# A nanobody against catechol 2,3-dioxygenase, change by change

The surface of catechol 2,3-dioxygenase covered by this nanobody consisted mostly of strands, with adjoining loops and helices, and it mixed nonpolar side chains with charged ones. No binding measurements enter this account; every structure and outcome was predicted.

Target sequence: MKYKAKSIRPFIGAKDYELSRNFYRDLGFQEITLSSEMSYFDKSGLGFYLQNAYVKDWIENTMVFMEVENVKQFWNDLVALELTAKYENIKLVPMRELDWGKECFLHDPSGILWHFGEFTTK

Starting binder sequence: EVQLVESGGGLVQPGRSLTLSCAASGFTVSTYIMGWYRQAPGKQRELVAAIYGGSTQYADSVKGRFTISRDNAKNSIYLQMNSLRPEDTALYYCAAYLVKGFRIDGYWGQGTQVTVSS

Backbone model:
């Protein structure tokens, strides 16, 4: 097959759509509203769709990996946002270092698991 | 059954030291992300220190004063707290996280009180 992909964008559900919209704006994504039931969230030309749809098994099996330049700094920035004061069911899990790099973790208000990671430079 | 039991809290004067211990059972501490959290009255629970493998991390407020360590033979983690300040007064919790692919299981102890007062 000969083609050039311009992007790949996951679809992410939400248990409370308005709460999740606020959450992803607070994380620093720029929202582009597409309808009353869906928005595109952009960071640096990379993004995902947030849908006003909730299926428990879909949400509990959804993971996203975001490569960041510095996981330690990203963790400090996350803590500084004080997300647990604003959102129920947020879970921030501290860094672990593995052979491939470093990562920390965040469950969003709906239970979507985000990995924020940085690869080892060789 | 996963259990985490904290000990070593107490009343201490500013500038003194205290060592917290967390004994784990039902799992091996070396395979989990282990951490110490604290919660002062009217404040959010905050990460104080965490350890995984050979790597540690600390909250900025305790860096240089507190040290997390792990003893695999005793299946325990510790928090050495030096140069204690009144603002370190809090209920201190041991926590463990197991990453299971798309799921993270978290476990907490009951907490041990640290009070720093004249």

Each design was made from the best one so far, called the incumbent, and compared with it. All changes, and all references to a numbered position, concern the binder.

## 1. Positions 33 and 57

The first design changed I to T at position 33 in CDR1 and Q to L at position 57 in CDR2. I33 had touched target P94 and R96, while Q57 had touched target P94 and M95, hydrogen-bonding to the latter's backbone. Together, the changes increased predicted affinity, and this design became the incumbent.

T33 met target V93 and hydrogen-bonded to R96, and L57 lay against target W75 and M95. A hydroxyl plausibly suited the arginine, and leucine its nonpolar neighbours.

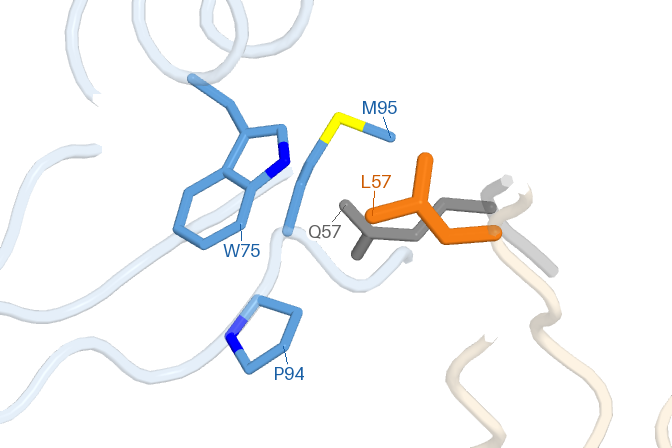
Q to L at position 57 beside target W75, P94 and M95, with the old side chain gray, the new one orange and target residues blue. Here and below, any dashes link polar atoms that lie close in one sampled model; the text follows the consensus of the predictions, so the two can differ.

## 2. Positions 33 and 97

Consider T to I at position 33 with Y to F at position 97 in CDR3. Both old residues had touched target V93, and T33 had bonded to target R96. The pair greatly worsened predicted binding and was dropped.

No reliable placement of the binder emerged. Each change removed a hydroxyl, but their separate costs were unknown.

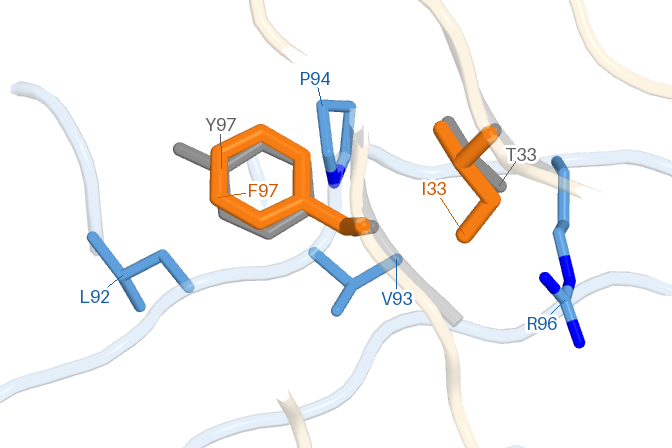
T to I at position 33 and Y to F at position 97, overlaid on the earlier pose, near target V93, P94 and R96.

## 3. Positions 101 and 102

This design changed G to S at position 101 and F to W at position 102, both in CDR3. G101 had grazed target M63 and L113, and F102 had rested on target N61 and M63. The variant was predicted to rank far below the incumbent, which stayed.

Its binding geometry was uncertain. Lost glycine flexibility or added bulk might have disturbed the loop.

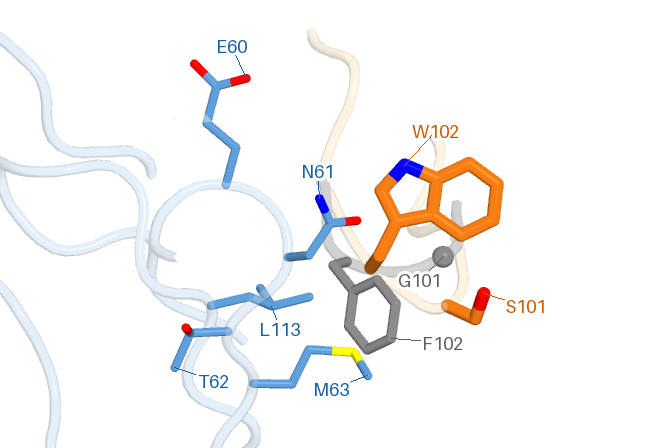
G to S at position 101 and F to W at position 102, near target N61, M63 and L113.

## 4. Positions 55 and 102

Next came S to N at position 55 in CDR2 and F to M at position 102. S55 had touched target E97 and hydrogen-bonded to its backbone, while F102 had met target N61 and M63. Modelled binding was severely impaired, and neither change was kept.

Without a dependable structure, no contacts could explain the loss.

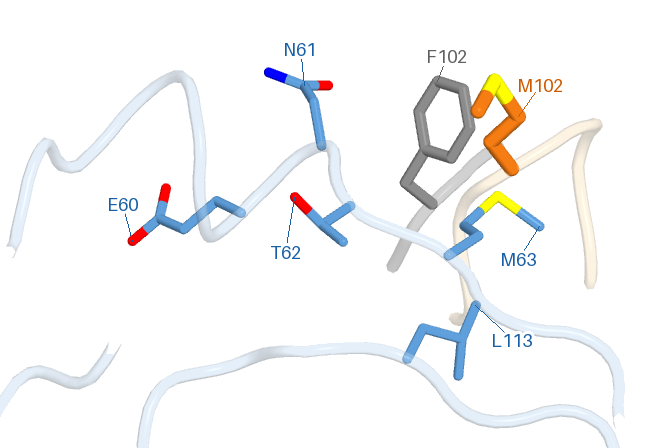
F to M at position 102, near target N61, M63 and L113.

## 5. Positions 33 and 99

The changes were T to Q at position 33 and V to Y at position 99 in CDR3. T33 had engaged target V93 and R96, and V99 had sat against target V93 and F105. This binder was predicted to underperform the incumbent by a wide margin and was set aside.

It could not be placed with confidence. Either larger side chain might have crowded the area around target V93.

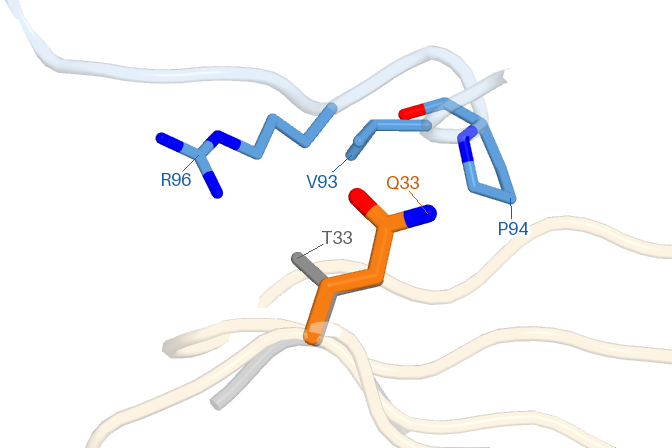
T to Q at position 33, overlaid on the earlier pose, near target V93, P94 and R96.

## 6. Positions 54 and 97

This design combined G to S at position 54 in CDR2 with Y to L at position 97. G54 had made no consistent contact, whereas Y97 had touched target V93. The changes increased computed affinity, and both passed into the new incumbent.

S54 still lacked a steady partner, and L97 kept the contact with target V93. Binder R103 now touched target H107 and hydrogen-bonded to the backbone of target G111. CDR3 may have settled differently, though neither change could be credited alone.

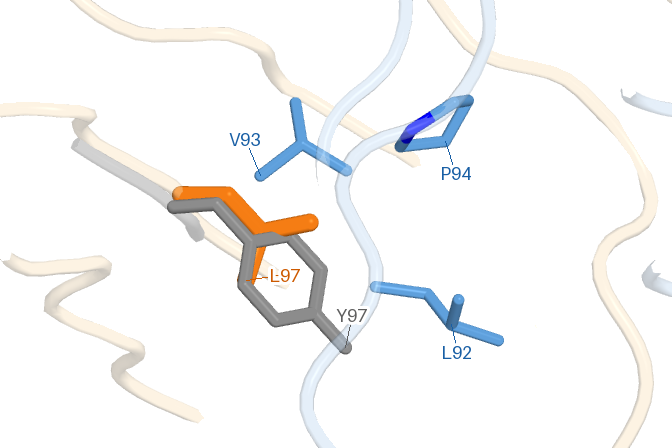
Y to L at position 97, near target L92, V93 and P94.

## 7. Position 55

Consider S to R at position 55, where serine had lain against target R96 and E97 and bonded to the E97 backbone. The change sharply worsened predicted binding, so serine stayed.

No trustworthy pose resulted. Arginine was perhaps too long for this spot, or repelled by target R96 despite the acidic E97 nearby.

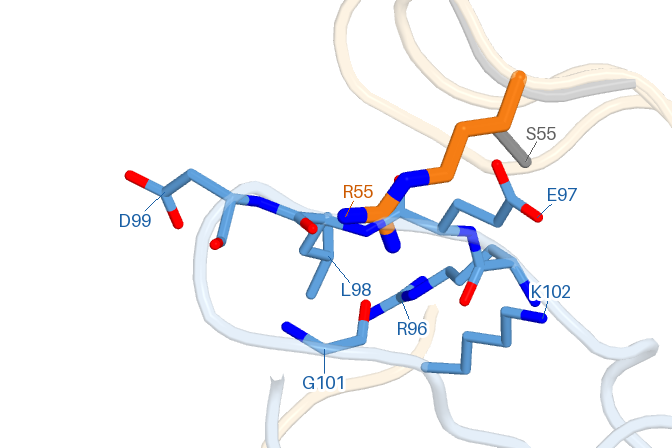
S to R at position 55, overlaid on the earlier pose, near target R96, E97 and L98.

## 8. Position 106

The single change was G to D at position 106, a CDR3 site that had lacked any stable target contact. With it, the binder was predicted to rank above the incumbent, and replaced it.

D106 formed a salt bridge with target K91, although binder R103 lost its contact with target H107. Pairing the carboxylate with the lysine probably outweighed that loss.

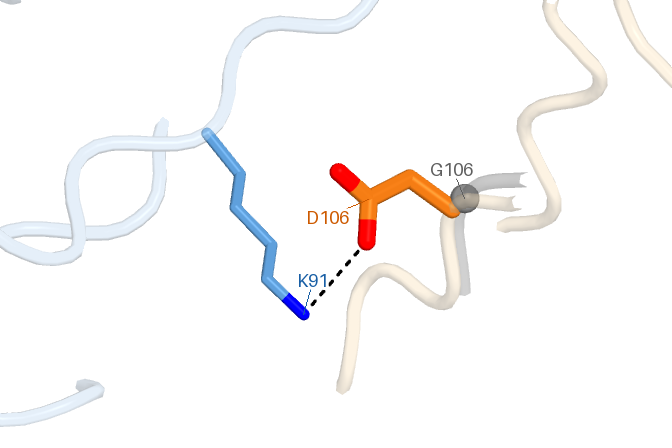
G to D at position 106, near target K91.

## 9. Positions 33 and 106

This design changed T to I at position 33 and D to G at position 106. T33 had engaged target V93 and R96, and D106 had paired with target K91. Predicted binding was heavily impaired, and the incumbent stood.

The binder's placement was unresolved, but neither new residue could make its predecessor's polar side-chain interaction, a likely cause.

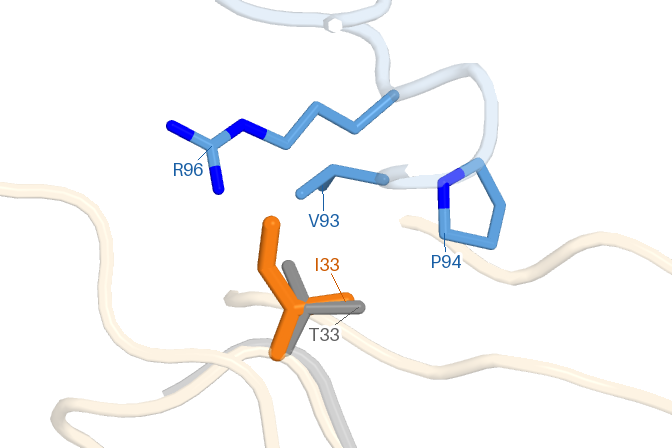
T to I at position 33, overlaid on the earlier pose, near target V93, P94 and R96.

## 10. Positions 52 and 55

Two CDR2 changes came together, Y to W at position 52 and S to Y at position 55. Y52 had touched target R96 and L98, while S55 had touched target R96 and E97, bonding to the latter's backbone. The variant was predicted to underperform the incumbent and was discarded.

W52 kept the same partners. Y55 spread across target M95, R96 and E97 without the backbone hydrogen bond, suggesting that broader contact did not replace it.

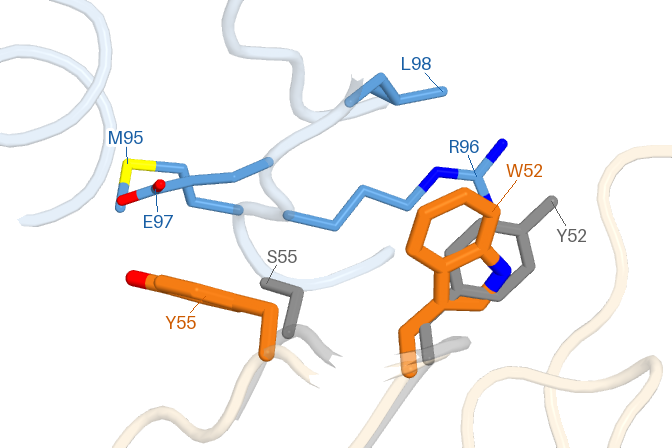
Y to W at position 52 and S to Y at position 55, near target M95, R96, E97 and L98.

## 11. Positions 52 and 102

Here Y to E at position 52 accompanied F to M at position 102. Y52 had rested on target R96 and L98, and F102 on target N61 and M63. The changes greatly decreased predicted affinity and were not retained.

E52 formed a salt bridge with target R96 but left L98. M102 touched target E60, N61 and M63, and its backbone bonded to target H107. Meanwhile, binder T33 lost both its partners. The glutamate may have competed with T33 for the arginine, so a new salt bridge need not be a net gain.

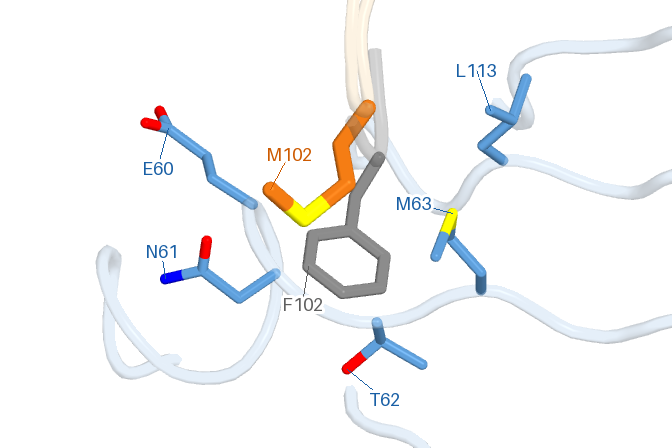
F to M at position 102, near target E60, N61 and M63.

## 12. Position 33

Consider T to I at position 33 alone, replacing the residue that had touched target V93 and bonded to R96. It worsened modelled binding, and threonine remained.

I33 touched target R96 without a hydrogen bond, and binder I104 lost contact with target F105 and L106. This isolated comparison suggested that threonine's hydroxyl and smaller size helped seat the binder.

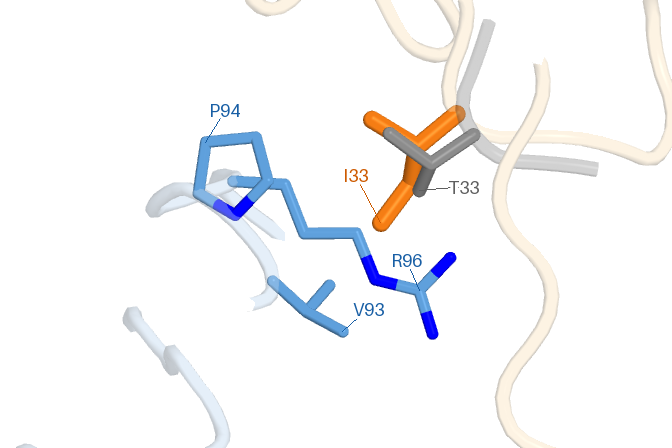
T to I at position 33, near target V93, P94 and R96.

## 13. Position 50

This design changed A to F at position 50 in CDR2, where alanine had sat against target P94. In prediction it ranked below the incumbent, which was kept.

F50 still touched target P94, binder R103 regained target H107, and binder I104 reached target L92. These added contacts did not explain the decline.

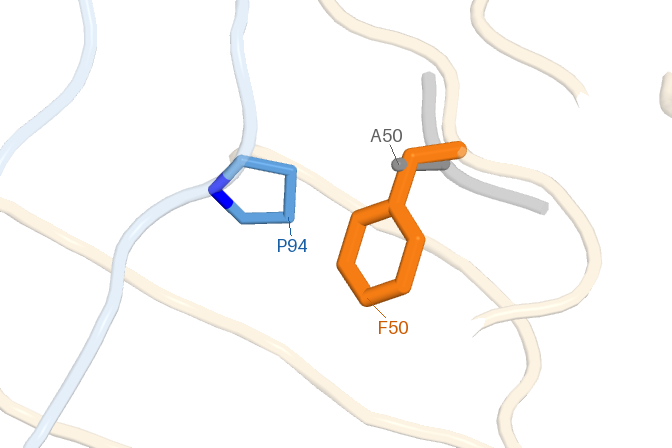
A to F at position 50, near target P94.

## 14. Positions 102 and 106

The changes were F to W at position 102 and D to E at position 106. F102 had met target N61 and M63, and D106 had formed the salt bridge with target K91. Computed binding was impaired, and both were dropped.

W102 kept those neighbours and added a backbone hydrogen bond to target H107. E106 touched target K91 without a salt bridge, and binder T33 lost target V93. The longer acid possibly misplaced its charge, though tryptophan could also have contributed.

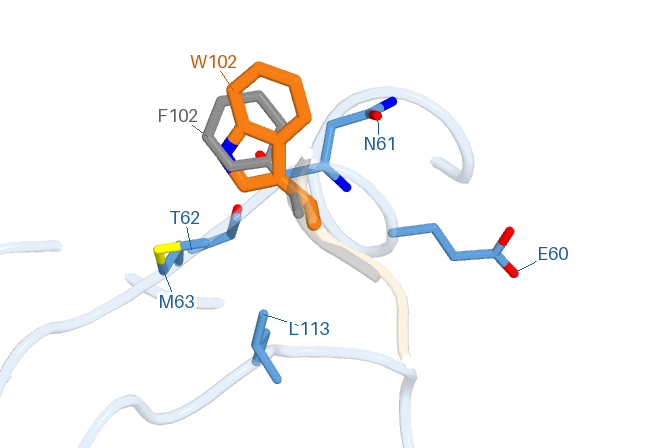
F to W at position 102, near target N61, M63 and L113.

## 15. Position 31

This design changed T to D at position 31 in CDR1, where threonine had no regular target partner. The variant was predicted to roughly match the incumbent, which stayed.

D31 found no partner either, which probably explained why its charge mattered little.

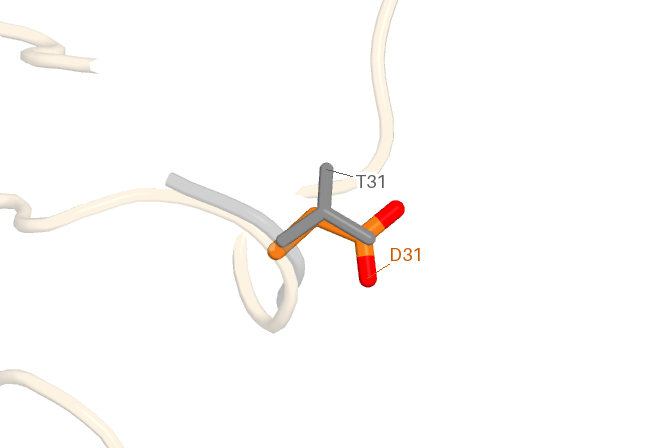
T to D at position 31, with no target residue close enough to draw.

## 16. Positions 33 and 57

Here T to I at position 33 joined L to Q at position 57. T33 had engaged target V93 and R96, and L57 had lain against target W75 and M95. The changes decreased predicted affinity steeply and were rejected.

I33 touched target P94 and R96, while Q57 bonded to the target M95 backbone but missed W75. Hydrogen bonds appeared elsewhere, yet binder S55 lost its bond to the target E97 backbone and binder I104 lost target F105. The decline exceeded that of design 12, suggesting that leucine's nonpolar contact mattered in its own right.

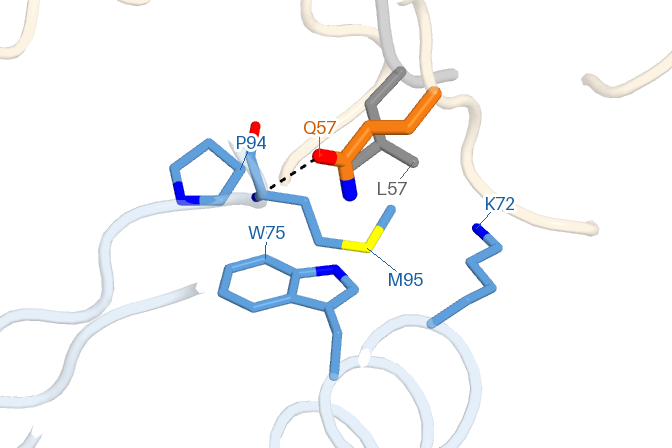
L to Q at position 57, near target W75, P94 and M95.

## What the predictions favored

The best binder was design 8, predicted to bind far better than the start, with moderate confidence in its interface. It carried T33, S54, L57, L97 and D106.

Final binder sequence: EVQLVESGGGLVQPGRSLTLSCAASGFTVSTYTMGWYRQAPGKQRELVAAIYGSSTLYADSVKGRFTISRDNAKNSIYLQMNSLRPEDTALYYCAALLVKGFRIDDYWGQGTQVTVSS

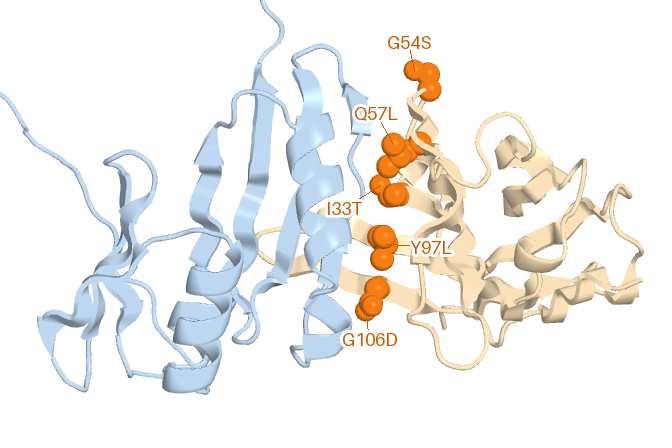
The whole final complex, with the target pale blue, the binder pale orange and side chains differing from the start as orange spheres.

The predictions favored nonpolar contact across the site: binder L47 and A50 on target P94, binder L97, V99 and I104 around target V93, and binder L57 against target W75 and M95. Binder Y52 covered target R96 and L98, and binder F102 covered target N61 and M63, although neither aromatic was varied alone.

They also favored short polar side chains with specific partners: threonine at position 33 for target R96, serine at position 55 for the target E97 backbone, and aspartate at position 106 for target K91. The clearest things to avoid were isoleucine at position 33 and bulky residues at positions 50 and 55.